# Mutating a nanobody against the MecI repressor

The nanobody covers a surface of the methicillin resistance regulatory protein MecI where strands and loops meet a helix. This surface mixes aromatic and aliphatic side chains with acidic ones and exposed backbone groups. All structures and binding effects here are computed; none of these nanobodies was made or assayed.

MecI sequence: MEKELTKVELQLMNVLWDKEAAFVNDILEALPDPKPAYNTVSTFMRILVNKGFVDYKAMGKSHQYFPLVSREAYMDYFLSGVKNTFFRGSFQSMLSFFAKKENLSKKQMDELIALLNENKR

Starting nanobody sequence: QVQLVESGGGLVQAGGSLRLSCAASRRLSKLNAVAWFRQAPGKEREFVAKIEILVSKPTYGDSVKGRFTISRDNAEYLVYLQMDSLKPEDTAVYYCAARRQASKSDAAELYDYWGQGTQVTVSS

Here is the predicted structure of the unmutated complex.
């Protein structure tokens, strides 16, 4: 099953995950300027329906779109892919990379390590 | 419209195992999740586990985590609940349910389709 989202598709899914259900106009209002055309968003919503990420309910003449895939489910899939592709499946390597990139202090790093050790139990 | 039928319930001694099955009348596409709920006499219906269909992501209620495993057969319209290390407190009617829309909540009211239930009894 193809589970990848493009940047635009993910942007639209983030709007939908925040709203839980939305019409195209609601999605447009939530997008940053410059806003895409109505028909452009409508086309991407149909693409997301065909990919199985979104479905809709008929509400009069309009469609109210909602996610079939939760944000958490997609995050797990996406992060597992990143971990496997770039960090040879090592969560420690992935965490270390992000901790280094964020310039975490020794105190912040020790707090993260303590938290991770609690979750091992 | 999806019809759900549970099977595999029965009587088992504490510490034993059962495997419940949920058969769907249609492919599980166009659904967010299939879940198991249970209801003991005199209690409210309790969320047990769900599997989100697109990525086969399981989620468990705290009372069953580590003892129960939810899974699905990709080639069949089946969802399973493997119940190990059963306790008398697990005695209940177990219901299969499905929902279309993803949600942060697992409240029973958010599930669109329900089976009729199967009895699980765990004796001391």
């Amino acid at each position: 099953m193809e589970k990848e989202l493009t940047k635009v598709e993910l942007q639209l899914m983030n709007v939908l995950w925040d709203k839980e259900a939305a019409f195209v106009n609601d999605i447009l209002e939530a997008l940053p300027d410059p806003k895409p055309a109505y028909n452009t968003v409508s086309t991407f919503m149909r693409i997301l329906v065909n990919k199985g990420f979104v479905d809709y309910k008929a509400m009069g003449k309009s469609h109210q779109y909602f996610p079939l895939v939760s944000r958490e489910a997609y995050m797990d899939y996406f992060l597992s892919g990143v971990k496997n592709t770039f960090f040879r499946g090592s969560f420690q390597s992935m965490l270390s990379f992000f901790a280094k990139k964020e310039n975490l202090s020794k105190k912040q790093m020790d707090e993260l390590i303590a938290l991770l050790n609690e979750n091992k139990r | 419209q999806v019809q759900l039928v549970e099977s595999g319930g029965g009587l088992v001694q504490a510490g034993g195992s059962l495997r419940l099955s949920c058969a769907a009348s249609r492919r599980l596409s166009k659904l967010n999740a299939v879940a198991w709920f249970r209801q003991a006499p005199g209690k409210e219906r309790e969320f047990v586990a769900k599997i989100e269909i697109l990525v086969s992501k399981p989620t468990y209620g705290d009372s069953v985590k580590g003892r129960f495993t939810i899974s699905r057969d990709n080639a069949e319209y089946l969802v399973y609940l493997q119940m190990d290390s059963l306790k008398p407190e697990d005695t209940a009617v177990y219901y299969c349910a499905a929902r279309r829309q993803a949600s942060k909540s697992d409240a029973a009211e958010l599930y669109d389709y329900w089976g009729q239930g199967t009895q699980v009894t765990v004796s001391s």

Numbering runs sequentially along each chain, not by an antibody scheme. Each variant mutates the parent sequence, meaning the best nanobody so far.

## 1. Q101E

Q101E scores below the parent sequence. In CDR3, Gln101 hydrogen-bonds to the backbone of MecI Glu20 and rests against MecI Phe66, whereas the variant has no reliably predicted binding position. Glutamate keeps the shape but cannot donate a hydrogen bond, and its charge is probably unwelcome near an acidic residue.

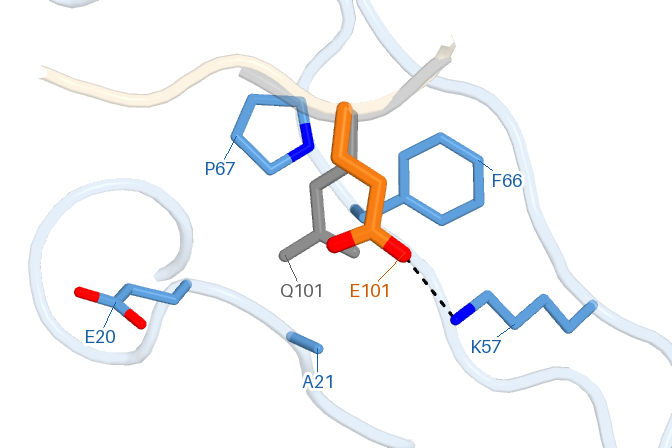
Q101E, with the old side chain in gray, the new one in orange, and MecI residues including Glu20 and Phe66 in blue. Throughout, dashed lines are the polar contacts of just the one model drawn; the text counts only contacts that most of the models share.

## 2. E52D/L54P/R100Y

E52D/L54P/R100Y is predicted to weaken binding greatly. In the parent's CDR2, Glu52 hydrogen-bonds to MecI Ser70, and Leu54 lies against MecI Phe53 and Val69. In CDR3, Arg100 forms a salt bridge with MecI Asp55. The variant cannot be placed with confidence. A shorter acid, a proline-constrained loop and a lost positive charge could each contribute.

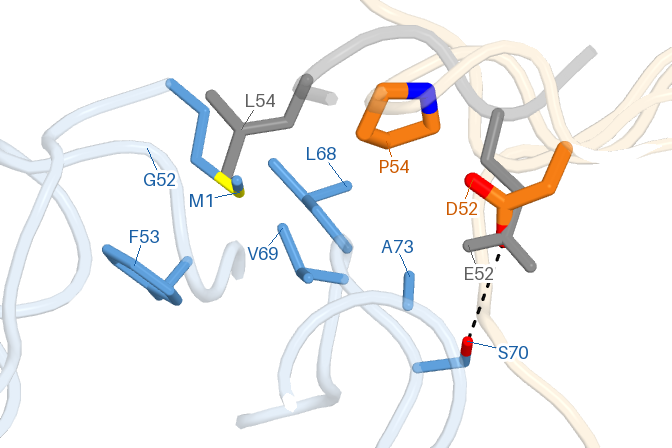
L54P and E52D near MecI Phe53, Val69 and Ser70.

## 3. L54M

L54M scores level with the parent sequence and is not kept. Methionine retains leucine's contact with MecI Val69, trades the target's Phe53 for Met1, and hydrogen-bonds through its backbone to MecI Lys3. Elsewhere, nanobody Arg100 loses its hydrogen bond to the backbone of MecI Tyr56. The gains and losses appear to cancel.

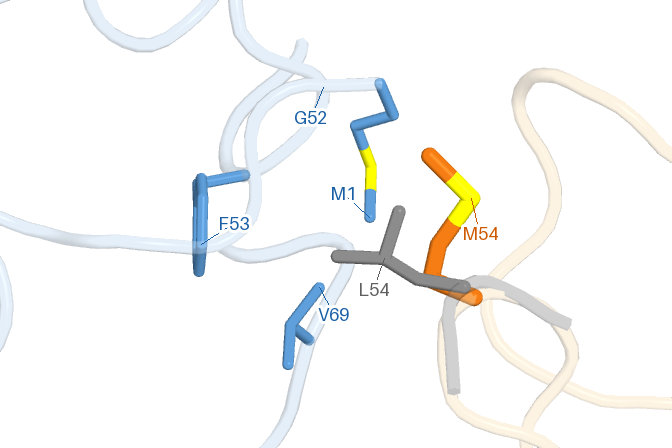
L54M beside MecI Met1, Phe53 and Val69.

## 4. N32F/E52V/V55E

N32F/E52V/V55E scores far below the parent sequence, and its placement is uncertain. It removes the side chains through which Asn32, in CDR1, hydrogen-bonds to the backbone of MecI Leu68 and Glu52 bonds to MecI Ser70. It also puts a charge where Val55 meets the target's Ala73 and Tyr77. Polar and nonpolar groups may thus both be mismatched.

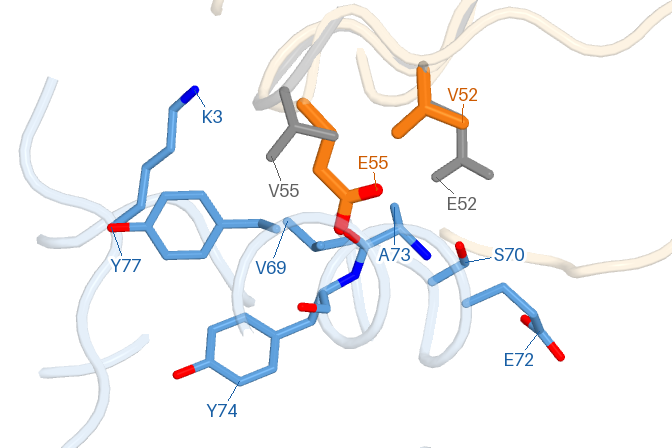
V55E and E52V, overlaid on the parent's pose, near MecI Ser70, Ala73 and Tyr77.

## 5. K57N/R100L

Predicted binding is essentially unchanged by K57N/R100L, so the parent sequence stays. Nanobody Lys57 lies along MecI Glu72, Ala73 and Asp76; asparagine keeps the alanine contact and hydrogen-bonds to the aspartate. Leu100 still touches MecI Phe66 but gives up arginine's bonds to the target's Asp55 and Tyr56. Those bonds are either dispensable or offset by the other mutation.

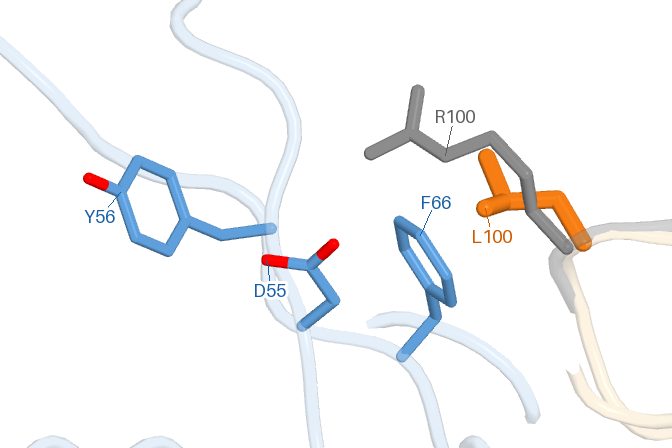
R100L with MecI Asp55, Tyr56 and Phe66.

## 6. V55Y/R100V

V55Y/R100V scores above the parent sequence and replaces it. Where Val55 reaches only MecI Ala73 and Tyr77, tyrosine also contacts the target's Lys3, Val69 and Tyr74 and hydrogen-bonds to that lysine's backbone. Val100 keeps only the contact with MecI Phe66. Fuller coverage of a largely hydrophobic patch by the ring plausibly explains the gain, although neither mutation is tested alone.

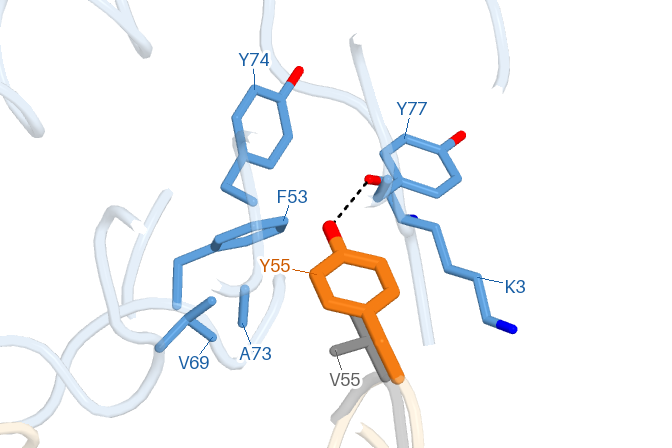
V55Y among MecI Lys3, Val69, Ala73, Tyr74 and Tyr77.

## 7. K57Y

K57Y is predicted to strengthen binding and is carried forward. Tyrosine lies along the same MecI helix residues as lysine, Glu72, Ala73 and Asp76, but forfeits the salt bridge that lysine makes to the aspartate in this parent. Nearby, nanobody Glu52 gains a hydrogen bond to the backbone of MecI Ser70, and Tyr55 reaches MecI Phe53. A broad, rigid ring may seat CDR2 better than a flexible chain does.

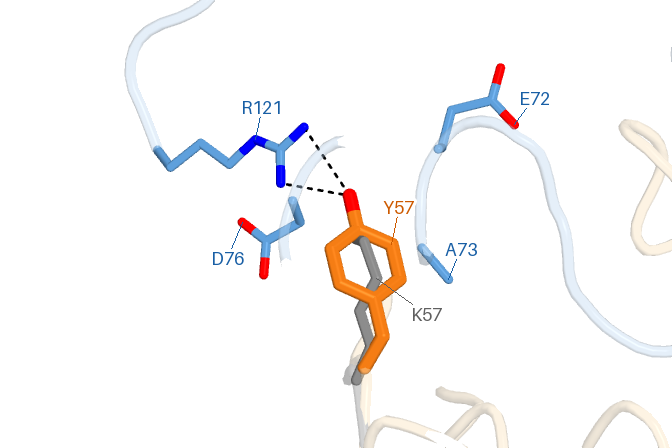
K57Y beside MecI Glu72, Ala73 and Asp76.

## 8. Q101I/A102M

With Q101I/A102M, predicted binding weakens sharply, and no dependable complex emerges. Isoleucine cannot reproduce the side-chain hydrogen bond from Gln101 to MecI Glu20. Ala102 pairs backbone to backbone with MecI Pro67 and sits against MecI Ser70, a close approach that may leave no room for methionine.

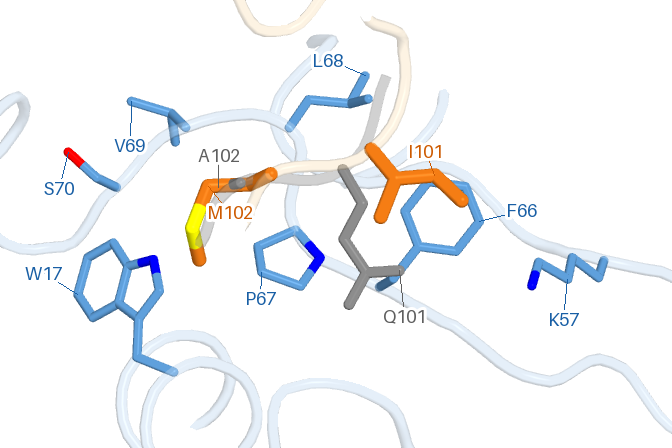
A102M and Q101I near MecI Phe66, Pro67 and Ser70.

## 9. K30Y/K104Y

The K30Y/K104Y variant scores far below the parent sequence. Nanobody Lys30 only grazes MecI Asp55 and Leu68, and Lys104 has no consistent partner. The tyrosines merely brush the target's Leu68 and Glu20, respectively. These contacts do not explain so large a drop, though removing positive charges near an acidic surface may matter.

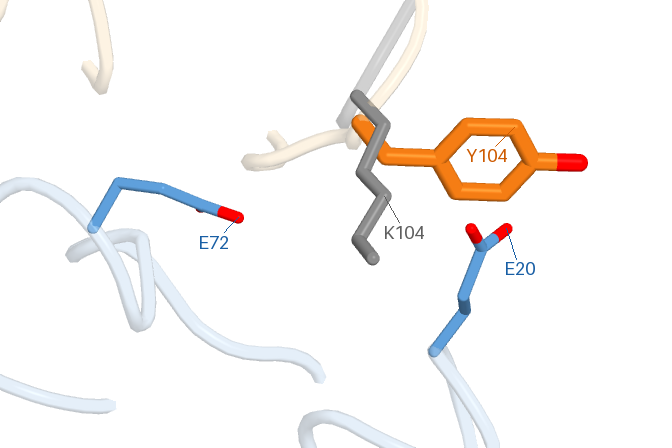
K104Y with MecI Glu20 and Glu72.

## 10. L54T/S103R

L54T/S103R scores above the parent sequence, and both mutations are kept. Thr54 holds on to MecI Val69 and exchanges the target's Phe53 for Met1. Ser103 has no lasting contact, whereas arginine forms a salt bridge with MecI Glu20. Neighboring Lys104 now hydrogen-bonds to MecI Asp18 and Glu20. This added CDR3 anchorage seems to outweigh contacts lost at nanobody Asn32, Glu52 and Tyr55, although the two mutations' effects cannot be separated.

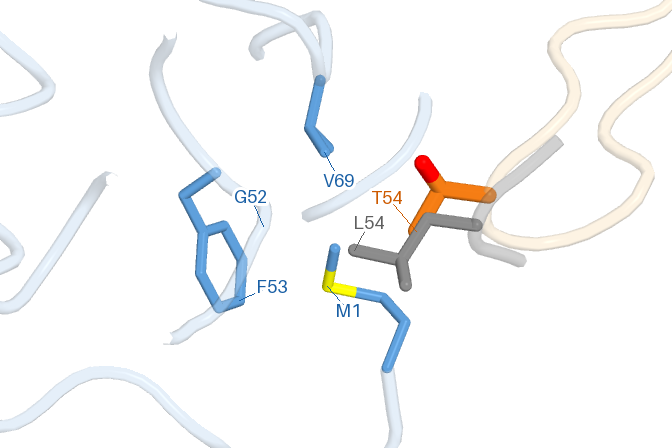
L54T beside MecI Met1, Phe53 and Val69.

## 11. K30F/Y57V

K30F/Y57V is predicted to weaken binding. Phe30, like the lysine before it, only skims MecI Leu68. Val57 still meets MecI Ala73 and Asp76 but no longer reaches the target's Glu72. Reduced coverage of the helix, the loss of a positive charge, or both could be responsible.

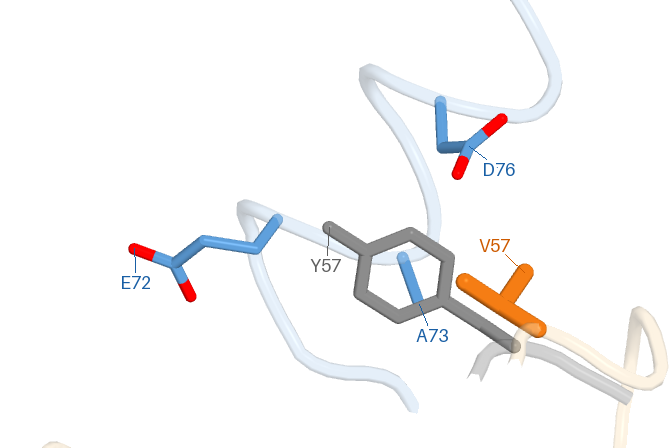
Y57V against MecI Glu72, Ala73 and Asp76.

## 12. E52T/Y55D

E52T/Y55D falls far below the parent sequence, with no trustworthy binding geometry. Threonine may be too short to replace the hydrogen bond from Glu52 to MecI Ser70. Aspartate substitutes a small charged group for the ring covering MecI Val69, Ala73, Tyr74 and Tyr77, where shedding its water would probably be costly.

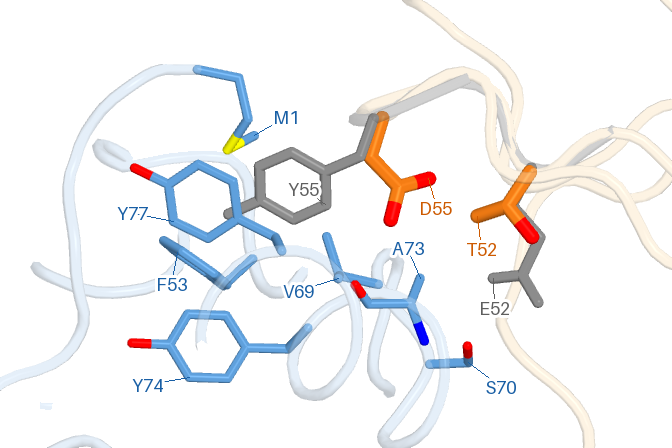
Y55D and E52T, overlaid on the parent's pose, near MecI Val69, Ser70 and Tyr77.

## 13. Y55N/Y57D/V100I

Much weaker binding is predicted for Y55N/Y57D/V100I, whose position on MecI is unresolved. Both CDR2 rings that lie on the helix are removed, and Asp57 would face the target's acidic Glu72 and Asp76. These changes seem likelier causes than the conservative swap of valine for isoleucine beside MecI Phe66.

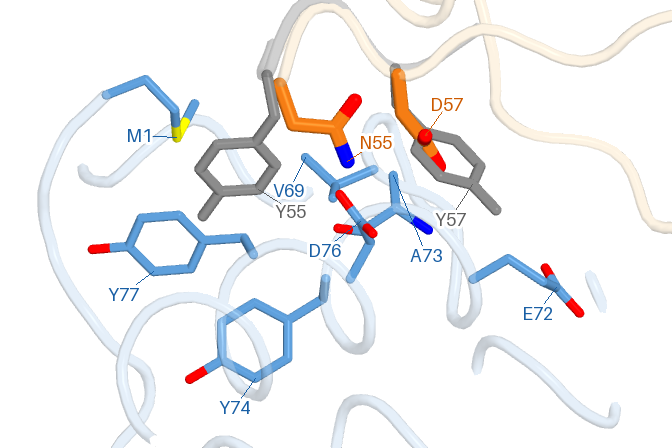
Y55N and Y57D, overlaid on the parent's pose, near MecI Glu72, Asp76 and Tyr77.

## 14. Y55T/Q101R

Y55T/Q101R scores about the same as the parent sequence and is not adopted. Thr55 keeps MecI Val69 and Ala73 but loses the target's Tyr74 and Tyr77. Arg101 stays against MecI Phe66 without glutamine's hydrogen bond to MecI Glu20. In possible compensation, nanobody Glu52 regains its bond to the MecI Ser70 backbone, and Arg103 settles against MecI Glu20. A ring at nanobody position 55 is therefore not essential in this combination.

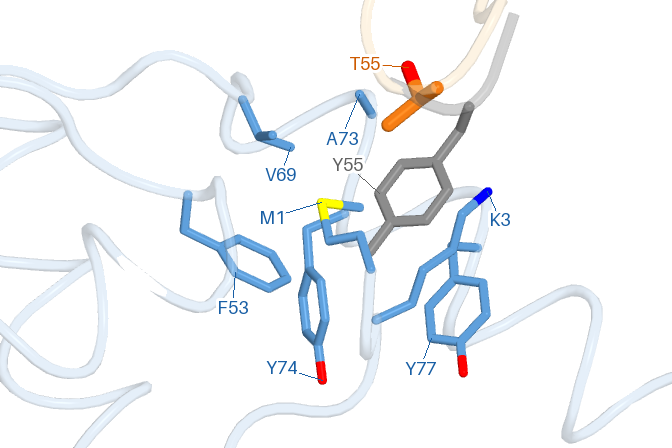
Y55T among MecI Val69, Ala73, Tyr74 and Tyr77.

## 15. Y57L/V100P/K104E

Y57L/V100P/K104E scores far below the parent sequence and yields no convincing placement. Leucine replaces the ring on the MecI helix, and proline may distort CDR3 where Val100 meets MecI Phe66. Lys104 lies against the target's Asp18 and Glu20, so reversing its charge probably introduces repulsion.

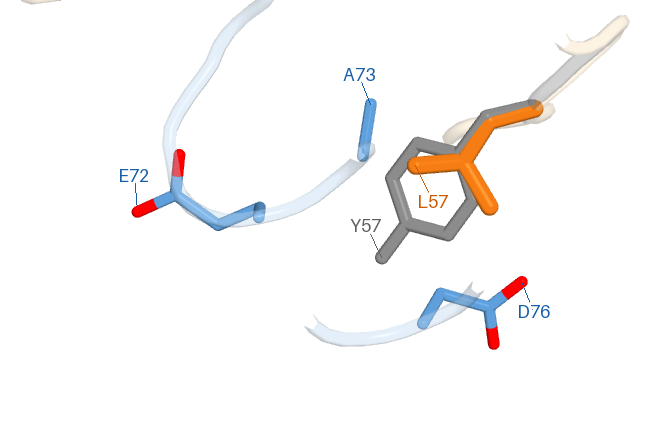
Y57L, overlaid on the parent's pose, beside MecI Glu72, Ala73 and Asp76.

## 16. V100R/Q101N/R103Y

V100R/Q101N/R103Y is predicted to strengthen binding and is retained. Arg100 keeps valine's contact with MecI Phe66 while restoring the salt bridge to the target's Asp55 and the hydrogen bond to its Tyr56 backbone. Asn101 preserves glutamine's contacts, and Tyr103 lies against MecI Glu20 in place of a salt bridge. Nanobody Asn32, Glu52 and Ala102 also gain contacts along MecI Leu68 to Ser70. Arginine may be more useful at position 100 than at 103, but the gain belongs to the combination.

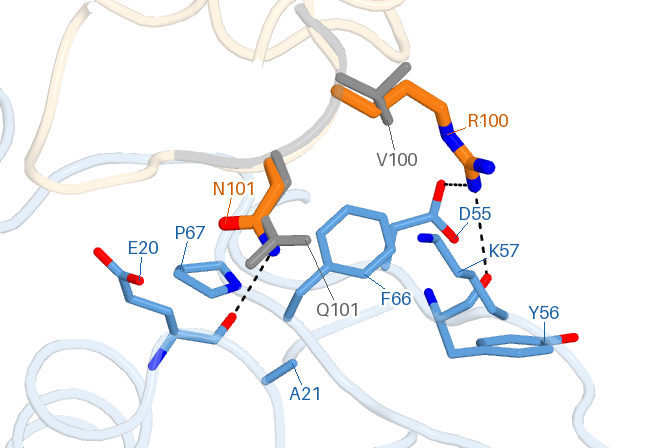
V100R and Q101N near MecI Glu20, Asp55, Tyr56 and Phe66.

## The best design and what MecI favors

Variant 16 is the best design, scoring far above the start with a confidently modelled interface. Its net mutations are L54T/V55Y/K57Y/Q101N/S103Y.

Final nanobody sequence: QVQLVESGGGLVQAGGSLRLSCAASRRLSKLNAVAWFRQAPGKEREFVAKIEITYSYPTYGDSVKGRFTISRDNAEYLVYLQMDSLKPEDTAVYYCAARRNAYKSDAAELYDYWGQGTQVTVSS

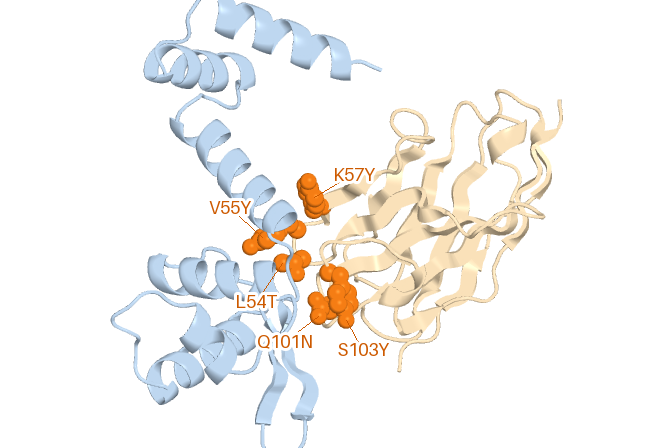
The final complex, with MecI in pale blue, the nanobody in pale orange, and side chains that differ from the start as orange spheres.

In CDR2, the predictions favor tyrosines at positions 55 and 57, covering MecI from Val69 to Tyr77. Only the benefit of Tyr57 is isolated, and threonine can serve at 55 alongside Q101R. Position 54 accepts leucine, methionine or threonine. Every well-scoring design keeps Asn32 and Glu52, which hydrogen-bond to MecI Leu68 and Ser70.

In CDR3, the predictions favor a residue at 100 that covers MecI Phe66, with arginine also reaching MecI Asp55. They favor an amide at 101, a small alanine at 102, and tyrosine or arginine at 103 together with Lys104 beside MecI Glu20.

The clearest thing to avoid is added negative charge: every variant with an acid at nanobody position 55, 57, 101 or 104 scores below its parent, although only Q101E is tested alone. Prolines at 54 or 100, bulk at 102, and aromatic replacements for Lys30 or Lys104 also look unfavorable, on the evidence of combined mutations only.